Minibinder design against a response regulator transcription factor

The target was a response regulator transcription factor from the Terrabacteria group, possibly a single domain of the full protein.

Target sequence: MGARILLVEDDPLIVESLTELLVCEGYSVATASTQRDAIERALGDGACRLVLLDISLADGNGFAVCSAVKAERPEVPVIFLTASDDEFNTVTGLTMGADDYVAKPFRPRELLARIAAALRRAQPERRALRLGPLAI

Starting binder, 63 residues: SKNLSPAEKKAIVDEPVRKFIEGMKEQYAKYGPKSMSPAEKAAQIAEDAANYRDSLQHYYNKQ

The predicted pose of the binder on its target:
Amino acid sequence: MGARILLVEDDPLIVESLTELLVCEGYSVATASTQRDAIERALGDGACRLVLLDISLADGNGFAVCSAVKAERPEVPVIFLTASDDEFNTVTGLTMGADDYVAKPFRPRELLARIAAALRRAQPERRALRLGPLAI
Amino acid sequence: SKNLSPAEKKAIVDEPVRKFIEGMKEQYAKYGPKSMSPAEKAAQIAEDAANYRDSLQHYYNKQ
Repeated sequence: MGARILLVEDDPLIVESLTELLVCEGYSVATASTQRDAIERALGDGACRLVLLDISLADGNGFAVCSAVKAERPEVPVIFLTASDDEFNTVTGLTMGADDYVAKPFRPRELLARIAAALRRAQPERRALRLGPLAI
Repeated sequence: SKNLSPAEKKAIVDEPVRKFIEGMKEQYAKYGPKSMSPAEKAAQIAEDAANYRDSLQHYYNKQ
């Protein structure tokens, strides 16, 4: 069973191609095309393990989605998809606690590698030192 | 059962690869660097599409 990824993107051709790429790699994919839907799915879906997030959404921007996820489920990594020349949004996203970013147009191998790395860092075993009692 | 012929295995990846290429072309049209030539864009898309086709082939060979 692959990790569940929430893909937040409003361009349907990009959604379709990314969904197929991710499914081919063994991930389970849910999608959202608006800020409001993305927040609802990210916080309402206990199985969500990573959010892949376009900064530029029609009803807002990805920073609000990232802030909401990190406030309620900080263990879930957030990776931004950004325009390649959007340095300001890249710095702002990392300052707000995003785990990484990938510029558009993305290279699939790079995107997949960054997703895998973020999931490895978020694994419960790597976080066990900060969790409660370990005696059982 | 999942005993696809070689022709069926090849055909099952053709449509996903076509959609991938179409999506990548749209990304380069919307977000591609102005300094990247059309030939450079086409070369990167072709390389990524070939890699994606290989990944799909491995995926369906395991099914």

The target site comprised a helical face running from L13 to E25, loop residues D11, A83, S84 and K104 to R107, and the helical residues P108, R109 and L112. The binder met it with two helices. All structures and outcomes here were computed, and binding was never measured. Each candidate was compared with the parent sequence, the best design up to that point.

Candidate 1. K19→E + G23→A ranked lower. In binder helix 1, K19 had formed a salt bridge with target E16, and G23 had lain near target L13 and S17. The binder adopted a different pose, with E19 lacking a steady partner and A23 grazing target M96. Charge repulsion was a plausible cause, though the mutations were not separated.

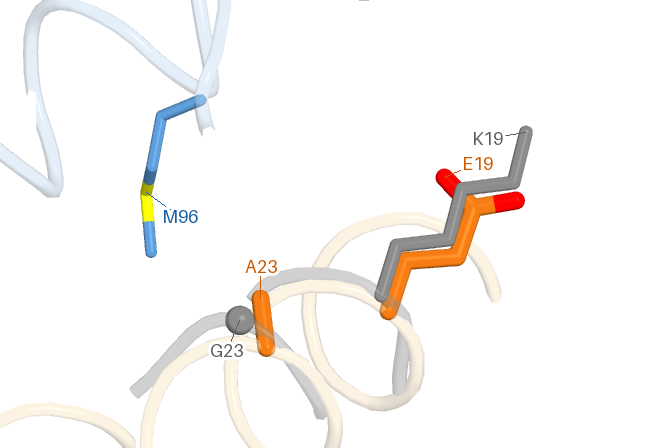
K19→E + G23→A near target M96, with the old binder laid onto the new pose (old side chains gray, new ones orange, target residues blue). Throughout, dashed lines are the polar contacts of just the one model drawn; the description keeps to bonds found in a majority of the models.

Candidate 2. P16→T + D48→G was predicted to be very damaging. P16 had only brushed target E20, whereas D48, in helix 2, had formed a salt bridge with target R107 and lain against P108. Glycine could supply neither contact, and the binder could not be placed reliably.

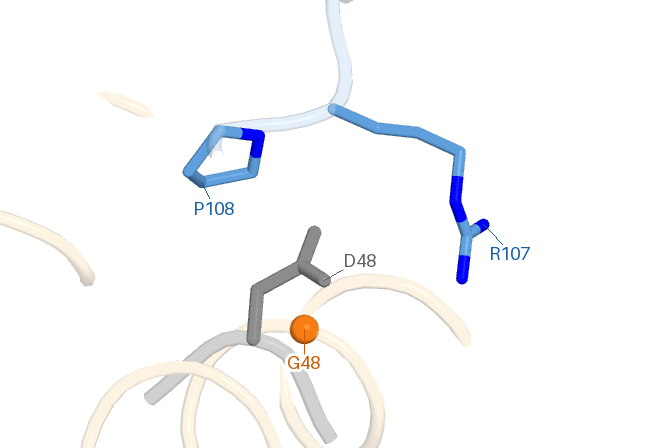
D48→G with target R107 and P108.

Candidate 3. With Y31→F + Q44→M, predicted binding was much weaker. Y31 had rested against target A83 and K104, with a backbone hydrogen bond to S84, and Q44 had lain along target R107. Both replacements removed polar groups, but the resulting pose was too uncertain to show which mattered.

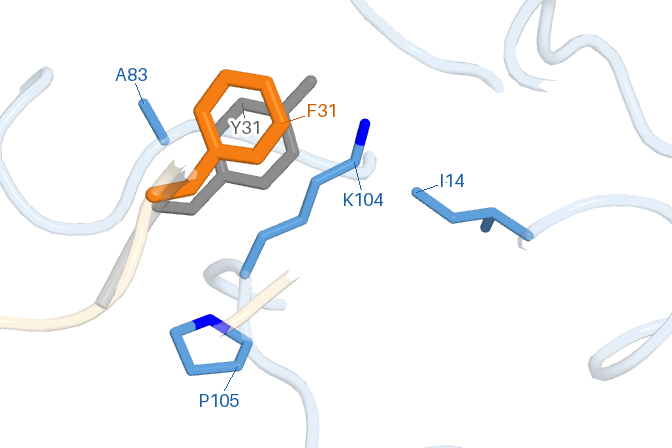
Y31→F laid onto the earlier pose, with target I14, A83, K104 and P105.

Candidate 4. D48→S ranked far lower, again without a dependable pose. Serine is short and neutral, so it could not replace the salt bridge to target R107. This single mutation suggested that the acid at binder position 48 was an anchor.

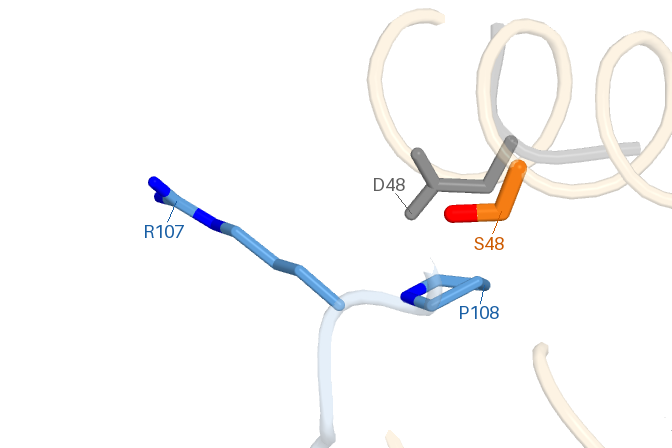
D48→S with target R107 and P108.

Candidate 5. Predicted binding was weaker for F20→H. F20, in helix 1, had sat against target P108, and the variant's placement was uncertain. The smaller, more polar ring probably suited that nonpolar surface less well.

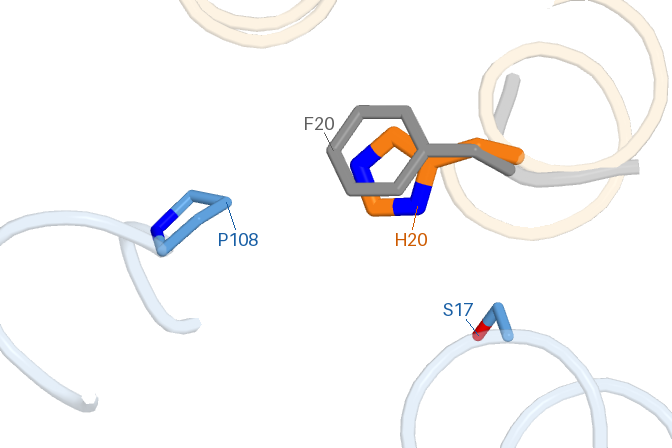
F20→H laid onto the earlier pose, with target S17 and P108.

Candidate 6. Y28→R + E47→M ranked lower. The mutations removed an aromatic ring from beside target P105 and an acid that paired with target R107. Either loss could have explained why no clear pose emerged.

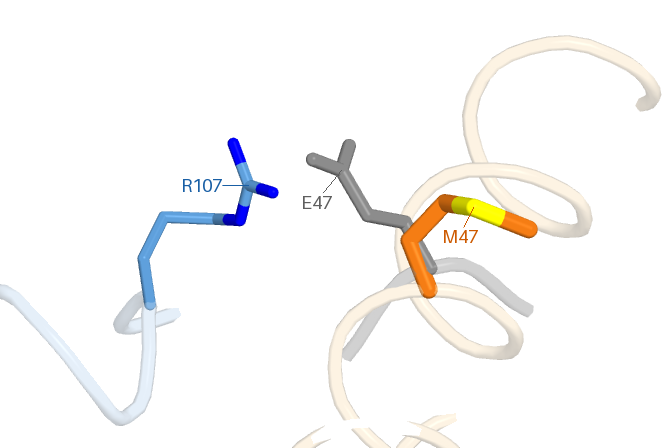
E47→M laid onto the earlier pose, with target R107.

Candidate 7. N51→G was predicted to be tolerated, ranking about level, and was not retained. In helix 2, N51 had hydrogen-bonded to target R109, which glycine scarcely reached. That bond apparently contributed little.

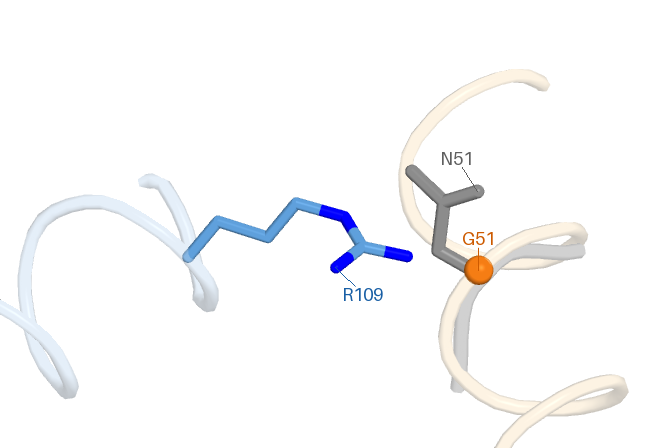
N51→G with target R109.

Candidate 8. Y31→K ranked far higher and became the parent sequence. Lysine kept the contact with target A83 but gave up those with K104 and S84. Elsewhere, binder F20 reached target F106 and binder Y52 hydrogen-bonded to the backbone of target S17, while the salt bridge from binder K30 to target D11 was among the contacts lost. The gain may have come from this resettling more than from lysine itself.

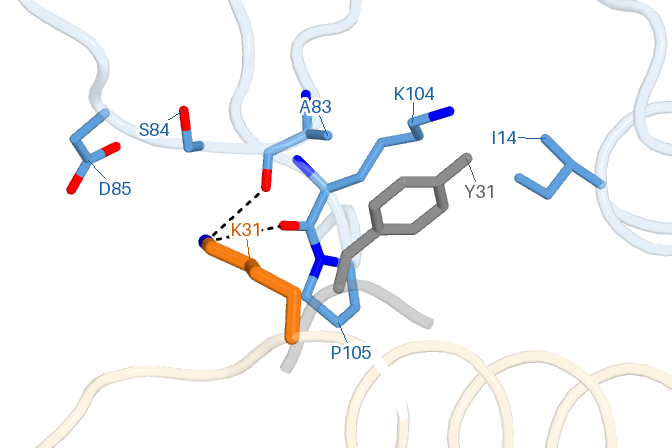
Y31→K with target I14, A83, S84, D85, K104 and P105.

Candidate 9. K19→V + K31→Y made predicted binding much weaker. V19 still touched target E16 but could not form a salt bridge, and Y31 regained target K104. The recently acquired contacts of binder F20 with target F106 and binder Y52 with the target S17 backbone disappeared. Either mutation could have been responsible.

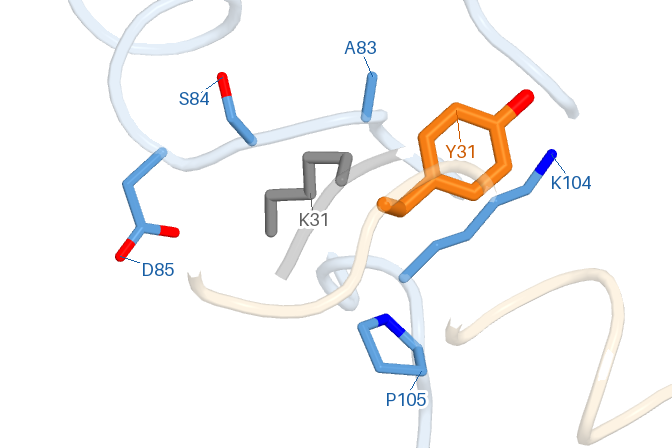
K31→Y with target A83, S84, D85, K104 and P105.

Candidate 10. Q27→H + Y28→L was predicted to be strongly damaging. Both helix 1 positions stayed against target P105, and H27 gained a hydrogen bond to the target K104 backbone, but it lost glutamine's contact with target I14. Poorer coverage of this nonpolar patch, from either mutation, may have outweighed the new bond.

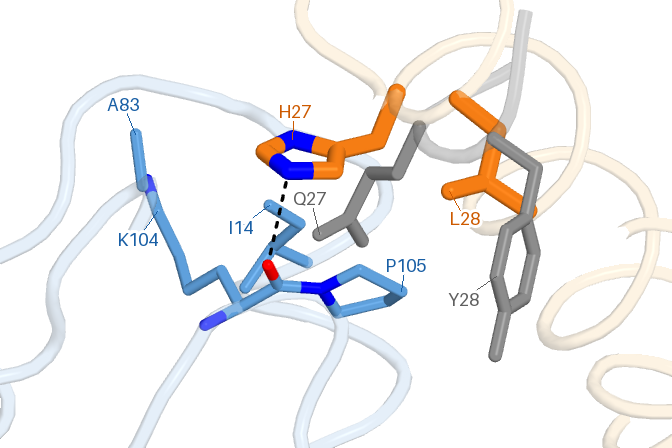
Q27→H + Y28→L with target I14, A83, K104 and P105.

Candidate 11. P16→H strengthened predicted binding and was carried forward. Histidine lay against target E20, which proline had hardly reached, although binder L56 lost touch with target L21. A polar ring plausibly suited the acidic neighbor, and removing proline may also have steadied helix 1.

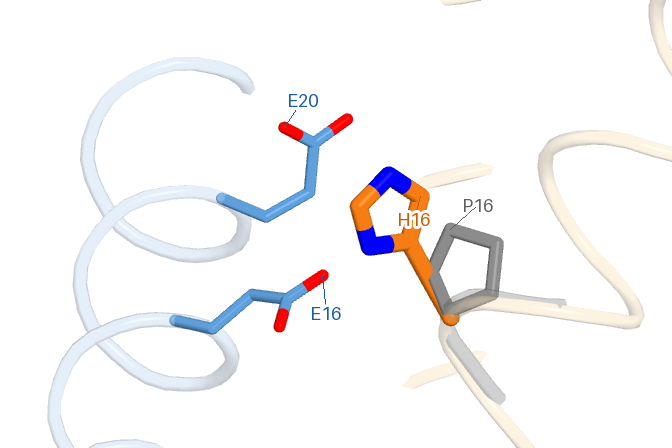
P16→H with target E16 and E20.

Candidate 12. K19→V ranked far lower. The salt bridge to target E16 was gone, valine found no lasting partner, and the pose shifted. Together with candidates 1 and 9, this pointed to a need for positive charge at binder position 19.

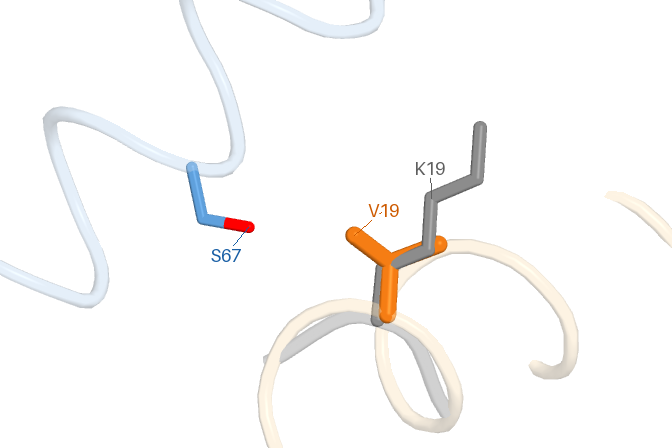
K19→V near target S67, with the old binder laid onto the new pose.

Candidate 13. For L56→I, predicted binding was weaker. Both side chains touched target E20 and C24 from helix 2, but neighboring binder S55 lost its hydrogen bond to target E25. Isoleucine branches closer to the backbone and may have disturbed the local fit.

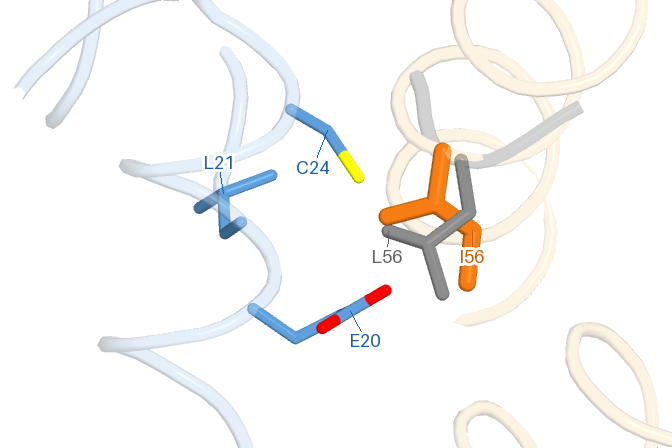
L56→I with target E20, L21 and C24.

Candidate 14. Q27→E + K31→Y was predicted to be advantageous and gave the next parent sequence. K31 had by then lain close to the like charge of target K104, whereas tyrosine hydrogen-bonded to that residue and covered A83 and P105. E27 kept the contacts with target I14 and P105, despite approaching the acidic D11. Neither mutation was isolated, but given candidate 8, the value of tyrosine seemed to depend on its surroundings.

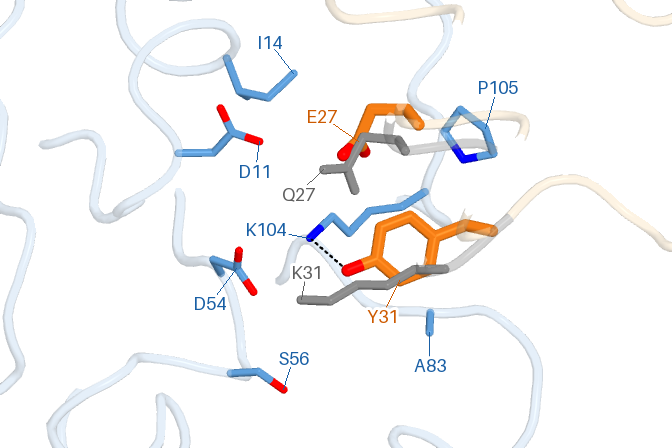
Q27→E + K31→Y with target D11, I14, A83, K104 and P105.

Candidate 15. F20→K left predicted binding much weaker. Phenylalanine had nestled against target F106 and P108, and with lysine no reliable pose was found. As with histidine, a polar side chain appeared ill suited to this hydrophobic spot.

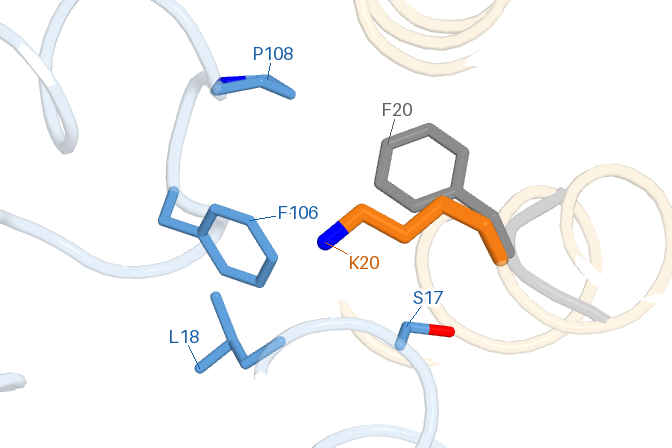
F20→K laid onto the earlier pose, with target S17, L18, F106 and P108.

Candidate 16. Y59→L ranked far lower. Leucine still touched target C24 from helix 2, so the local contact did not explain the drop. Farther away, binder F20 lost target F106, Y31 lost target P105, and Y52 lost its bond to the target S17 backbone while gaining contact with E20. The larger ring may have helped to seat the whole binder.

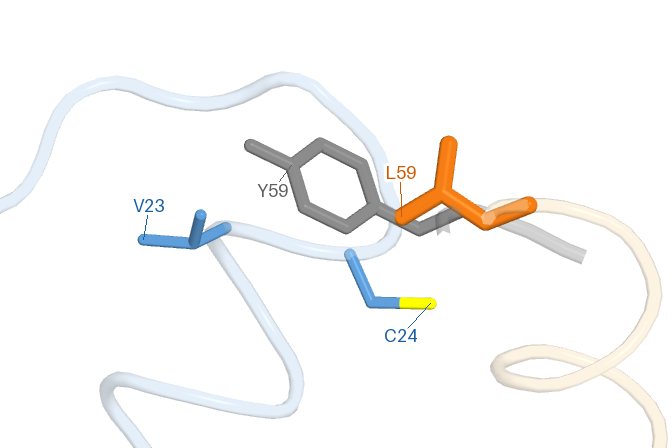
Y59→L with target V23 and C24.

Candidate 17. E26→I left predicted binding essentially unchanged, and the parent sequence stood. The mutation removed a helix 1 acid from near target D11, but isoleucine only skimmed target L13. The position appeared peripheral.

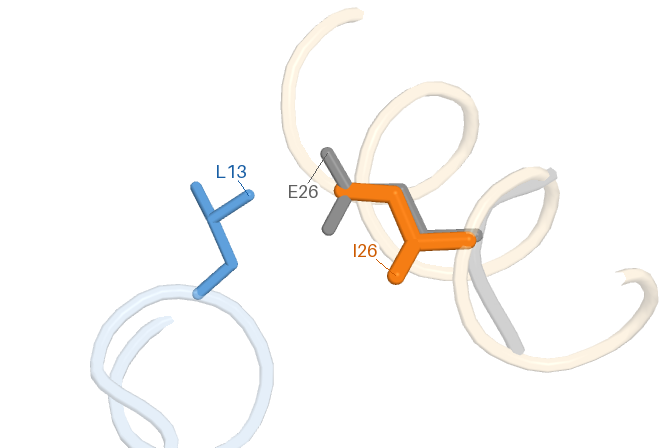
E26→I with target L13.

Candidate 18. G23→V + S55→V ranked higher and was adopted. In helix 1, V23 reached target L13 and I14, which glycine had left largely uncovered. In helix 2, V55 traded serine's hydrogen bond to target E25 for close contact with L21, C24 and E25. Binder M24 also met target P105. Added nonpolar contact was the likely benefit, though each valine's share was unknown.

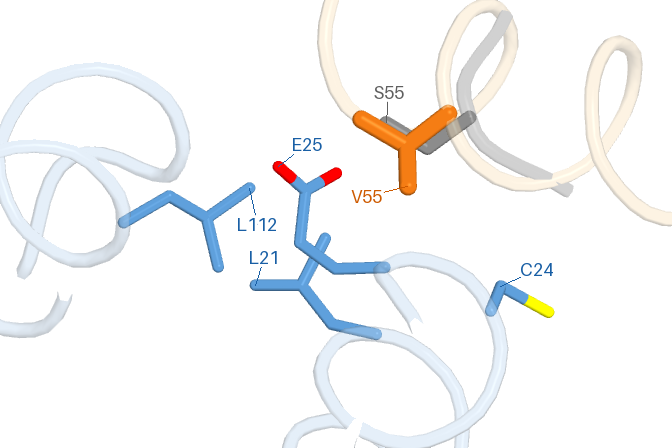
S55→V with target L21, C24, E25 and L112.

Candidate 19. F20→L + L56→I was predicted to be damaging. L20 lost target P108 and only grazed F106, while I56 kept target C24 but lost E20. Binder V23 slipped off target I14, and binder M24 and Y31 off target P105, despite a new hydrogen bond from binder H16 to target E20. L56→I had already ranked lower alone, so the cost of F20→L was unclear.

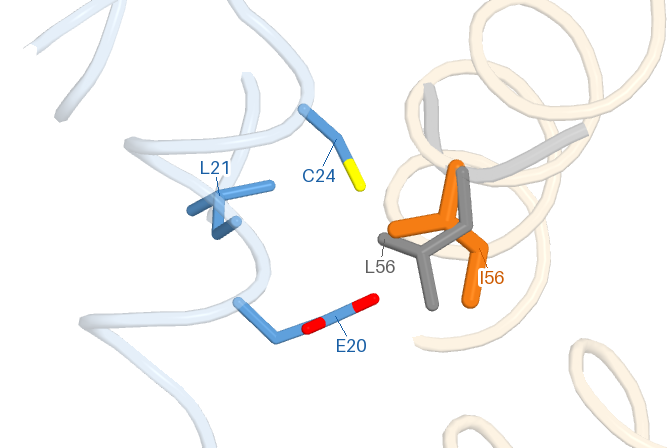
L56→I with target E20, L21 and C24.

The best design was candidate 18, which differed from the start by P16→H + G23→V + Q27→E + S55→V. It ranked far higher than the starting binder, and its interface was predicted with confidence.

Final sequence: SKNLSPAEKKAIVDEHVRKFIEVMKEEYAKYGPKSMSPAEKAAQIAEDAANYRDVLQHYYNKQ

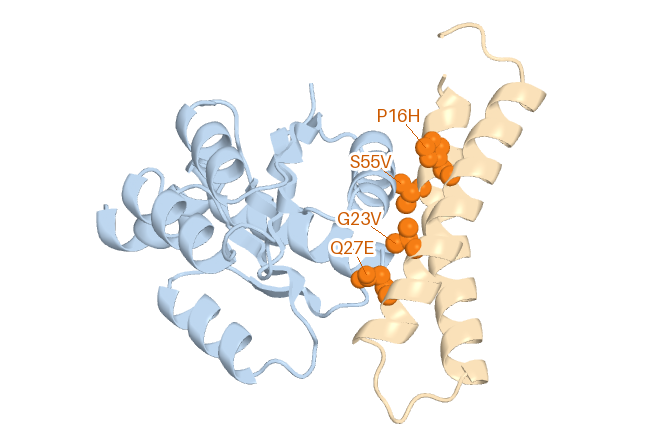
The final complex, with the target pale blue, the binder pale orange and side chains that differ from the start as orange spheres.

Overall, the predictions favored a nonpolar center flanked by complementary charges. Binder position 19 needed a positive side chain facing target E16, and position 48 an acid facing target R107, alongside binder E47. Phenylalanine at binder position 20 suited target F106 and P108. Valines at 23 and 55, tested only together, covered target L13 and I14 and target L21 and C24, respectively. Binder L56 and Y59 were preferred beside target C24, and H16 beside target E20. Binder E27, Y28 and Y31 surrounded target P105, although the preference at 31 depended on context. Binder positions 26 and 51 tolerated the changes tried.

The predictions argued against removing the charges at binder positions 19 and 48, putting polar residues at 20, or substituting isoleucine at 56 or leucine at 59.